User: The target is a bacterial DUF1499 domain-containing protein.

Target sequence: MDTRMKITALFLMIALTGCTGKPPENLGVVRGKLSPCPESPNCVSSRSTDETHQIAPLKATLEDVRQALLKMKRVRIITENDTYIHAEFTSAVMRFVDDAEFLYDPDARLVHVRSASRLGRSDFGVNRKHIEAIRASLKTSPPAR

Starting binder: NDEGLTGEEKEERREERKRDTHEDFLRFGDYIQELLQNGGPKAAEVVKRMKAIFADLLAAYIAMQ

Predicted structure:
């Protein structure tokens, strides 16, 4: 079997099985809040206060967040309604999936966030990087209404 | 229009792809280690297979650059 055939077979195996994991059971809104992060460091949440998991909420509308997500590579919006978005971020080679959730708080005019990996213990800052990339994309204009 | 990106923009995209790939391999190594530490009796065989796949994939990726 030549090298090209091995590469092709390897990509087919990854595409079929990947490191995607299963959607967690704690996706969604419970009592008006996104779920807390687990102990593992592969999660960020705007509701967390500890240094490992904390991240600032987004100063934006959900429509602004939606538009930012649509511009990003390997992102799929799975669920959305007038206050909530769930998106999957998929990694380039191994197909790790991170679940990003966005919940609009109309009183504070902020979007709370939670972004967590399905598999592994460390994400090497990837979940934080995803949210900060969205934040950077939003700084070019005020939130649309 | 199709006039494309500046040389600086193309280099930035190339570097971003390299960072994304590096991060993905780091996450894979972390996941393998977690399986080794926390898996059941079959975890060692899974880890051996995944290490072999990882080595082949990395070698192939480098060769394609």
């Amino acid at each position: 079997m030549d090298t090209r055939m091995k590469i092709t077979a390897l990509f087919l195996m990854i595409a079929l099985t990947g490191c995607t994991g299963k959607p967690p059971e704690n996706l969604g809104v419970v009592r008006g809040k996104l779920s807390p992060c687990p102990e593992s460091p592969n999660c960020v949440s705007s509701r967390s206060t500890d240094e490992t998991h904390q991240i600032a909420p987004l100063k934006a509308t959900l429509e602004d967040v939606r538009q930012a997500l649509l511009k990003m590579k390997r992102v799929r919006i799975i669920t959305e309604n007038d206050t909530y978005i769930h998106a999957e971020f998929t990694s380039a080679v191994m197909r790790f999936v991170d679940d990003a959730e966005f919940l609009y708080d109309p009183d504070a005019r902020l979007v709370h966030v939670r972004s967590a990996s399905r598999l592994g213990r460390s994400d090497f800052g990837v979940n934080r990087k995803h949210i900060e990339a969205i934040r950077a994309s939003l700084k070019t204009s005020p939130p649309a209404r | 229009n199709d006039e494309g990106l500046t040389g600086e923009e193309k280099e930035e995209r190339r570097e971003e792809r390299k960072r994304d790939t590096h991060e993905d391999f780091l996450r894979f190594g972390d996941y393998i280690q977690e399986l080794l530490q926390n898996g059941g009796p079959k975890a060692a065989e899974v880890v051996k297979r995944m290490k072999a796949i990882f080595a082949d994939l990395l070698a192939a990726y480098i060769a394609m650059q």

All structures and binding effects discussed here are computed predictions rather than measurements.

Give me a call on E34->D: keep, cut, or indifferent?

Model: Indifferent; predicted binding is flat, so the parent sequence stands. E34, on the binder's first helix, rests against the target's G120 and hydrogen bonds to its backbone. The shorter aspartate loses that bond and only grazes target G120 and R121, which suggests that the bond is dispensable.

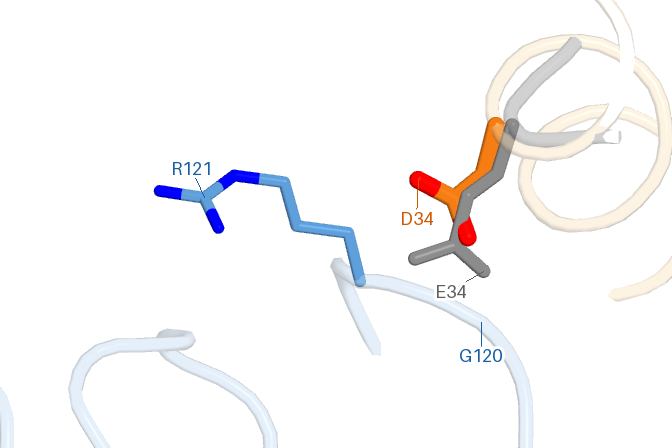
E34->D beside target G120 and R121, with the old side chain in gray, the new one in orange and target residues in blue. Each close-up shows one of several predicted models, with close polar atoms joined by dashes; the text counts only contacts that most of the models share.

User: Is it true that F28->L would leave binding to the target unaffected?

Model: Yes, essentially unaffected in the prediction, and the parent sequence stays. F28, on the first helix, lies against target C19, M94 and F96. Leucine gives up C19 but still covers M94 and F96, apparently enough for this hydrophobic patch. Binder D20 also loses its salt bridge to target K129, and binder R27 its contact with target D123.

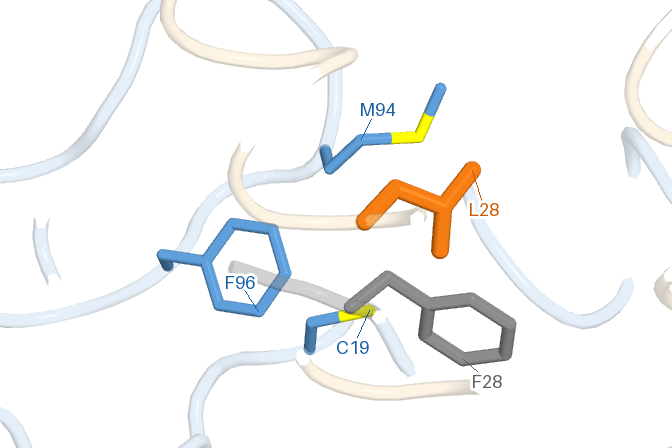
F28->L with target C19, M94 and F96.

User: Tag the D24->W + R27->Y design with one of: better, worse, tie.

Model: Worse, by a large predicted margin, so it is dropped. Both positions are on the first helix. D24 hydrogen bonds to target S91 and the backbone of V93 and M94. R27 forms a salt bridge with target D98, hydrogen bonds to S117 and lies along F96, D123 and F124. Bulky aromatics probably cannot reproduce this polar network, but the design has no reliably modelled placement, and the two effects cannot be separated.

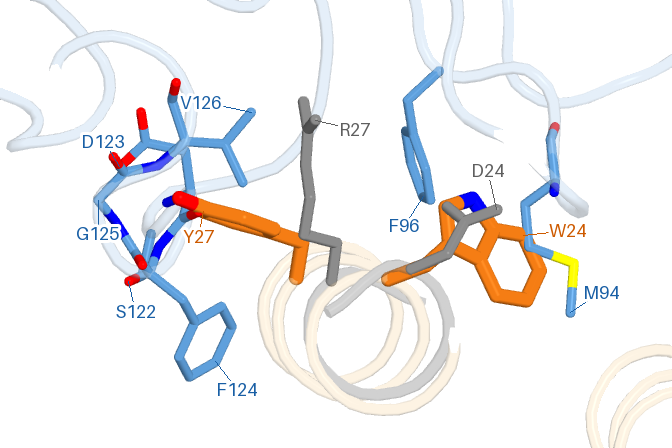
D24->W + R27->Y laid onto the parent's pose, near target M94, F96 and F124.

User: Quick question: does L36->E make the binder bind the target better?

Model: Yes, predicted binding goes up, and this design becomes the parent sequence. Neither residue at this first-helix position makes a lasting contact with the target, so the contacts do not explain the gain.

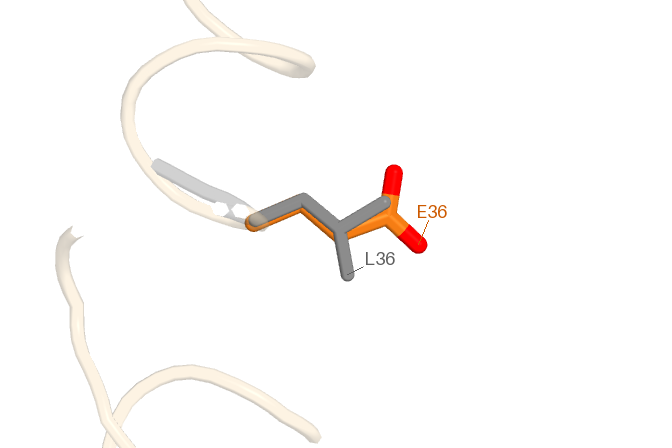
L36->E, with no target residue close enough to draw.

User: Explain what Y31->W does to binding.

Model: It impairs predicted binding, so Y31 stays. On the first helix, either ring sits against target C19, F96, L119 and G120. On the second helix, however, binder I53 loses target L10 and binder L57 loses target M94. The larger ring may shift how the binder seats itself.

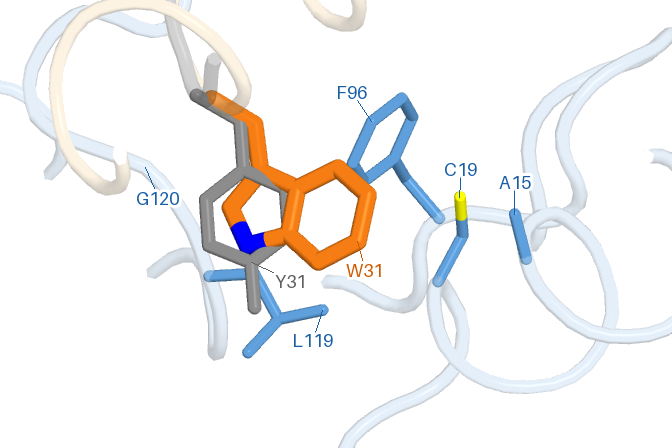
Y31->W among target A15, C19, F96, L119 and G120.

User: What is your call on D24->N + I53->N: keep, cut, or indifferent?

Model: Cut; computed binding worsens sharply. N24 still hydrogen bonds to target S91 and the M94 backbone, but trades V93 for the backbone of A92. On the second helix, N53 loses the isoleucine's contact with target L10. A neutral amide may suit that target loop less than a carboxylate does, though the lost hydrophobic contact could also contribute.

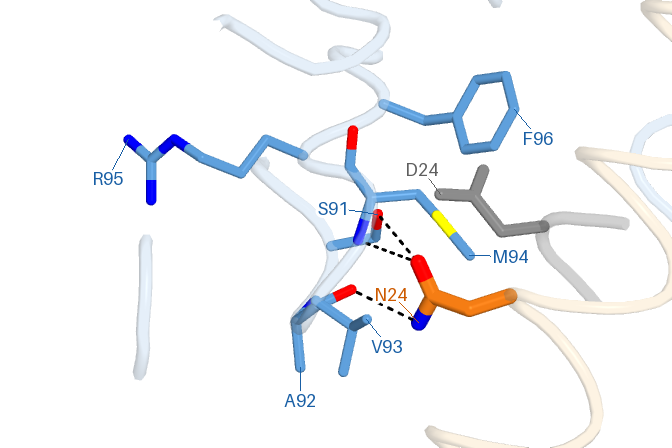
D24->N beside target S91, A92, V93 and M94.

User: Would L57->M leave binding unaffected?

Model: Yes, it is expected to be about the same, and L57 stays. In the parent sequence, this second-helix leucine touches target L10, I14 and M94, while methionine keeps only M94. Binder F25 also loses target M94, and binder I53 loses target L10. These particular contacts seem to count for little.

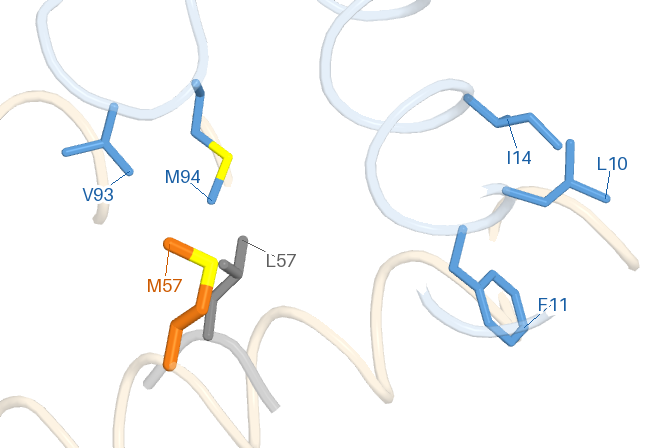
L57->M with target L10, I14 and M94.

User: Better, worse or tie for D24->N + R27->K?

Model: Far worse in the prediction, so neither replacement is kept. The binder cannot be placed on the target with confidence, leaving its new contacts unknown. Both changes look mild, but asparagine removes the charge facing the target's V93 and M94 backbone, and lysine lacks the broad guanidinium group that links target D98 and S117. Either loss could be responsible.

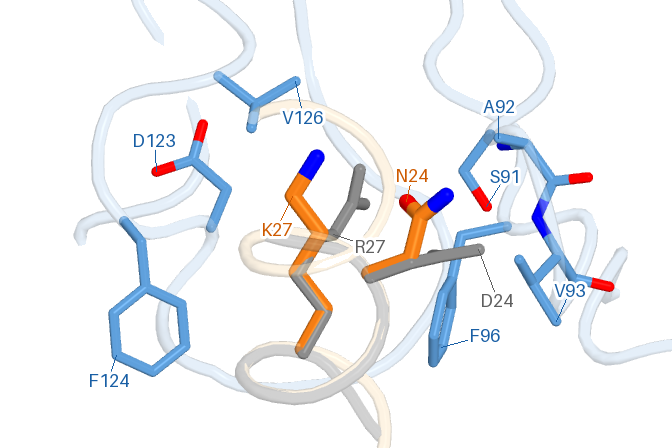
D24->N + R27->K laid onto the parent's pose, near target S91, V93, F96 and F124.

User: Does A59->K + I62->Q make the binder bind better?

Model: No, modelled binding stays about the same, as does the parent sequence. These second-helix positions have no persistent target contact before or after, which may be why polar residues are tolerated. Binder I53 loses its contact with target L10 at no evident cost.

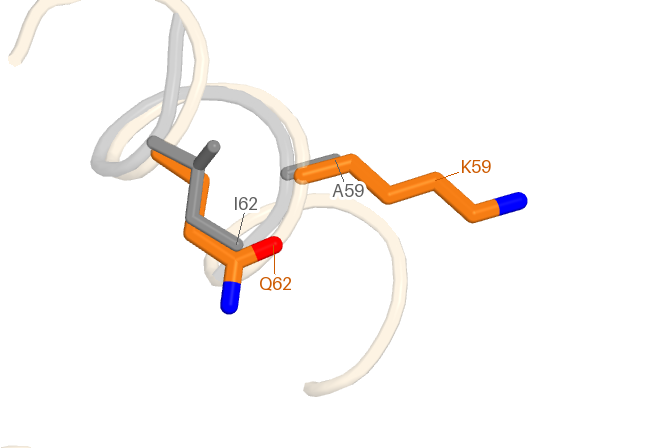
A59->K + I62->Q, with the old binder laid onto the new pose and no target residue near enough to draw.

User: Explain what F25->L does to binding.

Model: It enhances predicted binding and joins L36->E in the parent sequence. F25, on the first helix, leans on target M94, whereas leucine has no steady partner on the target. Losing a contact does not explain a gain, although a smaller side chain might let its neighbours settle better around target M94.

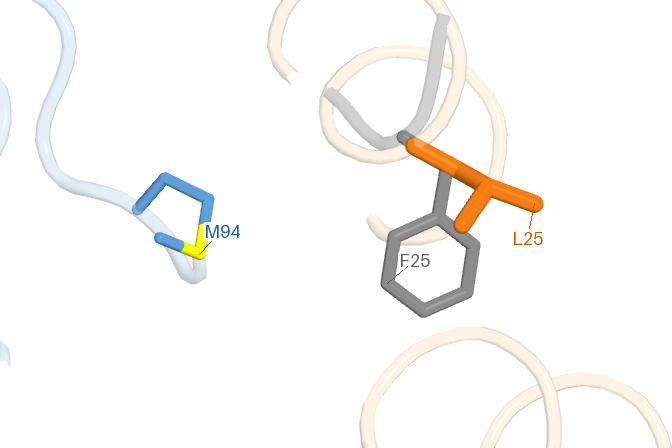
F25->L beside target M94.

User: Keep, cut, or indifferent on T21->F?

Model: Indifferent; computed binding is flat, so T21 stays. This first-helix threonine only brushes target V93, and phenylalanine makes fuller contact with it. Binder D20 gains a salt bridge to target K73, while binder F28 loses target C19. The changes may cancel, or each may be minor.

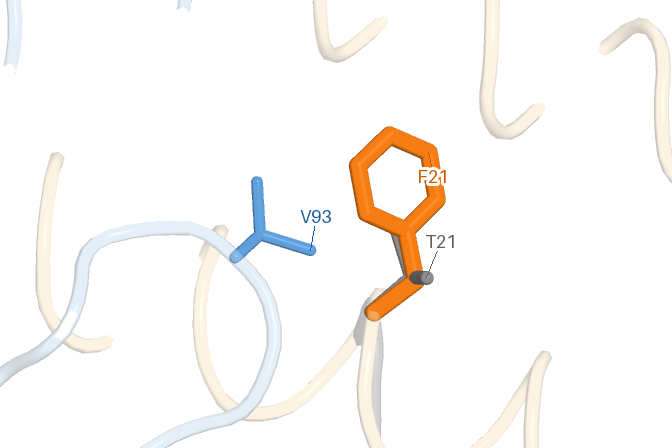
T21->F beside target V93.

User: Is it true that R27->N + L57->A would leave binding unaffected?

Model: No, binding is predicted to drop steeply, and the design is discarded. No dependable bound structure emerges. Asparagine is neutral and probably too short to replace the arginine's links to target D98 and S117, while alanine offers less surface than leucine to target M94. Their shares of the loss are unknown.

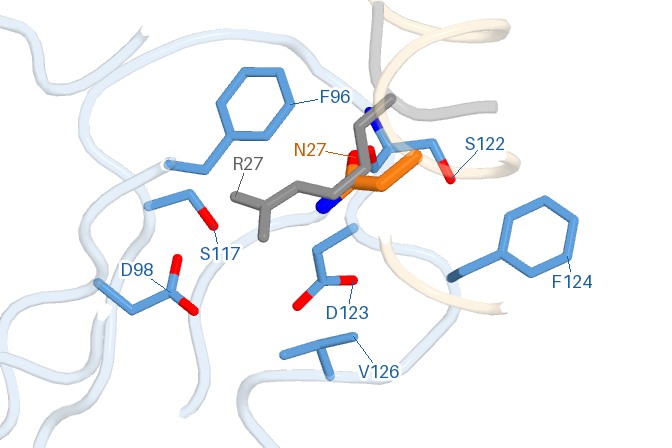
R27->N with target F96, D98, S117 and F124.

User: Tag R27->F + D30->H as better, worse or tie.

Model: Worse, with a large predicted loss, so the parent sequence holds. F27 still meets target F96 and F124, but the bonds to D98 and S117 are gone. D30, also on the first helix, hydrogen bonds to the backbone of target R121 and S122, whereas histidine retains only the contact with F124. Binder L26 loses target F124, and binder E34 its bond to target G120. New contacts with target K73 and S91 evidently do not compensate.

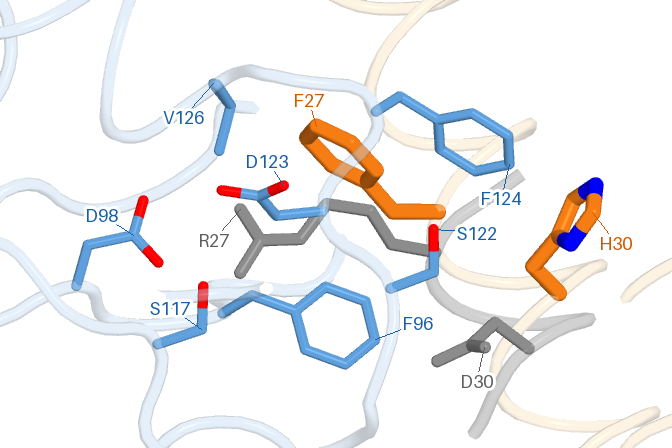
R27->F + D30->H with target F96, D98, S117, S122 and F124.

User: Quick question: does D56->A improve binding?

Model: No, predicted binding stays about the same, and D56 remains. This second-helix aspartate only skims target K6, and alanine makes no stable contact, so there seems to be little to lose.

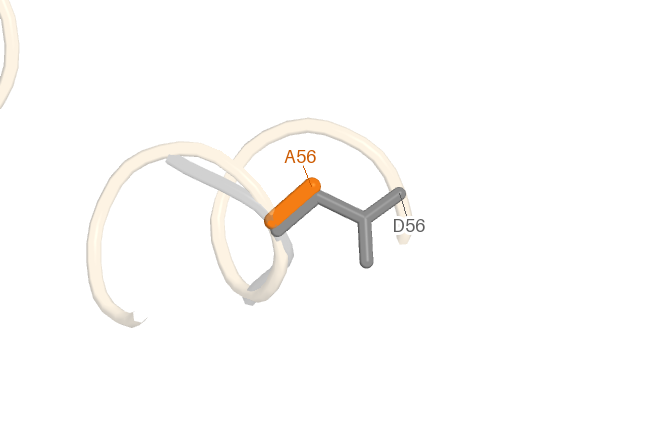
D56->A, with the old binder laid onto the new pose and no target residue in drawing range.

User: Explain what D30->V + E34->Y does to binding.

Model: It impairs modelled binding and is not carried forward. Valine touches target F124 and tyrosine rests on target R121, but the hydrogen bonds to the backbone of target G120, R121 and S122 disappear. Binder R27 picks up target V126. Since E34->D sheds the G120 bond harmlessly, losing D30 is a plausible cause, though no design isolates it.

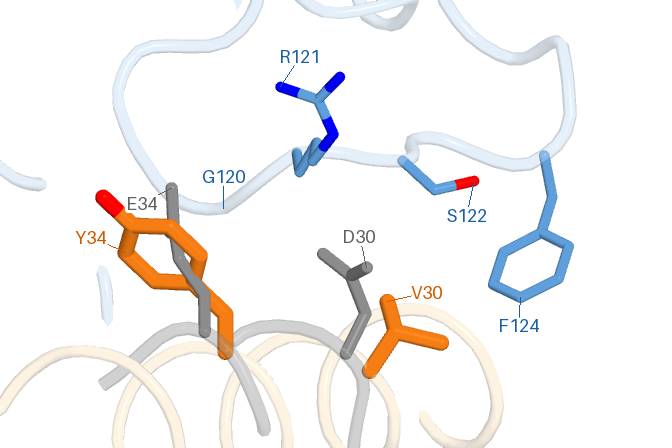
D30->V + E34->Y with target G120, R121, S122 and F124.

User: Give me a call on R27->F alone: keep, cut, or indifferent?

Model: Cut; predicted binding worsens greatly, and the binder's placement becomes uncertain. Here the loss belongs to position 27 alone. A phenyl ring could in principle lie against target F96 and F124, as arginine does, but it can neither pair with target D98 nor hydrogen bond to S117. Those polar links are probably what makes R27 so valuable.

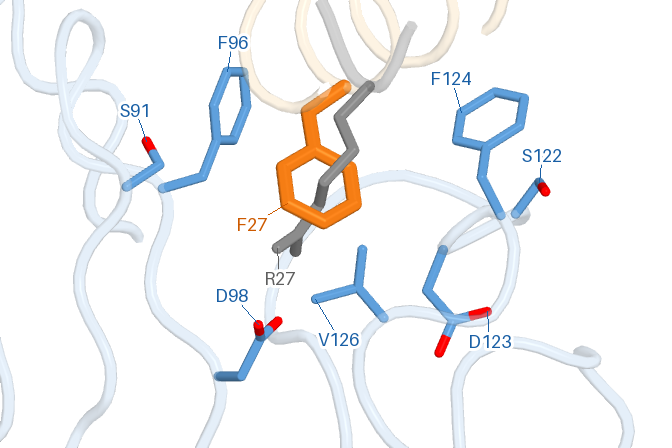
R27->F with target F96, D98 and F124.

User: Is it true that F28->L + E34->D would leave binding unaffected?

Model: No, binding is predicted to rise, and this design becomes the parent sequence. L28 keeps target M94 and F96 while releasing C19. D34 lies against target G120 and R121 without the glutamate's backbone bond, and binder I53 gains a contact with target M94. Each replacement alone is neutral in the starting binder, so the gain may depend on their pairing or on the L25 and E36 now present.

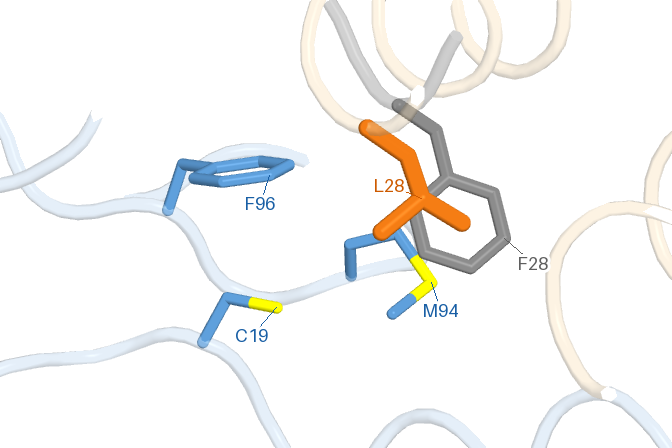
F28->L shown against target C19, M94 and F96.

User: Which design comes out best overall?

Model: The one carrying F25->L + F28->L + E34->D + L36->E, which has a confidently modelled interface and is predicted to bind far better than the starting binder.

Final binder: NDEGLTGEEKEERREERKRDTHEDLLRLGDYIQDLEQNGGPKAAEVVKRMKAIFADLLAAYIAMQ

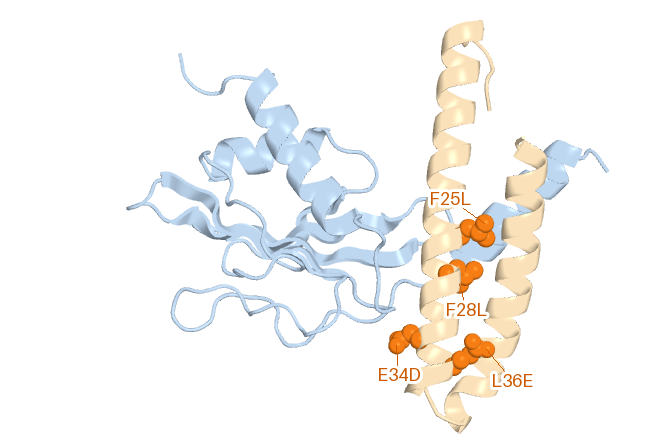
The whole final complex, with the target in pale blue, the binder in pale orange and side chains that differ from the start as orange spheres.

User: What does this target want from a binder?

Model: The predictions favor a first helix built around arginine at 27, reaching target D98 and S117 while lying against F96. They also favor aspartates on either side: binder D24 for target S91 and the V93 and M94 backbone, and binder D30 for the backbone of target R121 and S122. The evidence for R27 is the most direct, because the aspartates change only alongside other replacements.

Around that polar core, moderately sized side chains fare best: tyrosine at 31 against target C19, F96 and L119, leucine at 25, and leucine at 28 against target M94 and F96, combined with aspartate at 34. Glutamate at 36 is favored despite lacking a steady contact. In the final model, binder E16, D20 and E23 pair with target K73, R74 and K129 respectively, binder L26 meets target F124, and binder I53 and L57 help cover target M94.

The predictions argue against replacing R27, giving up the carboxylates at 24 and 30, or enlarging Y31 to tryptophan. Binder positions 21, 56, 59 and 62 tolerate the replacements tried, as does 57 with methionine, but offer no predicted gain.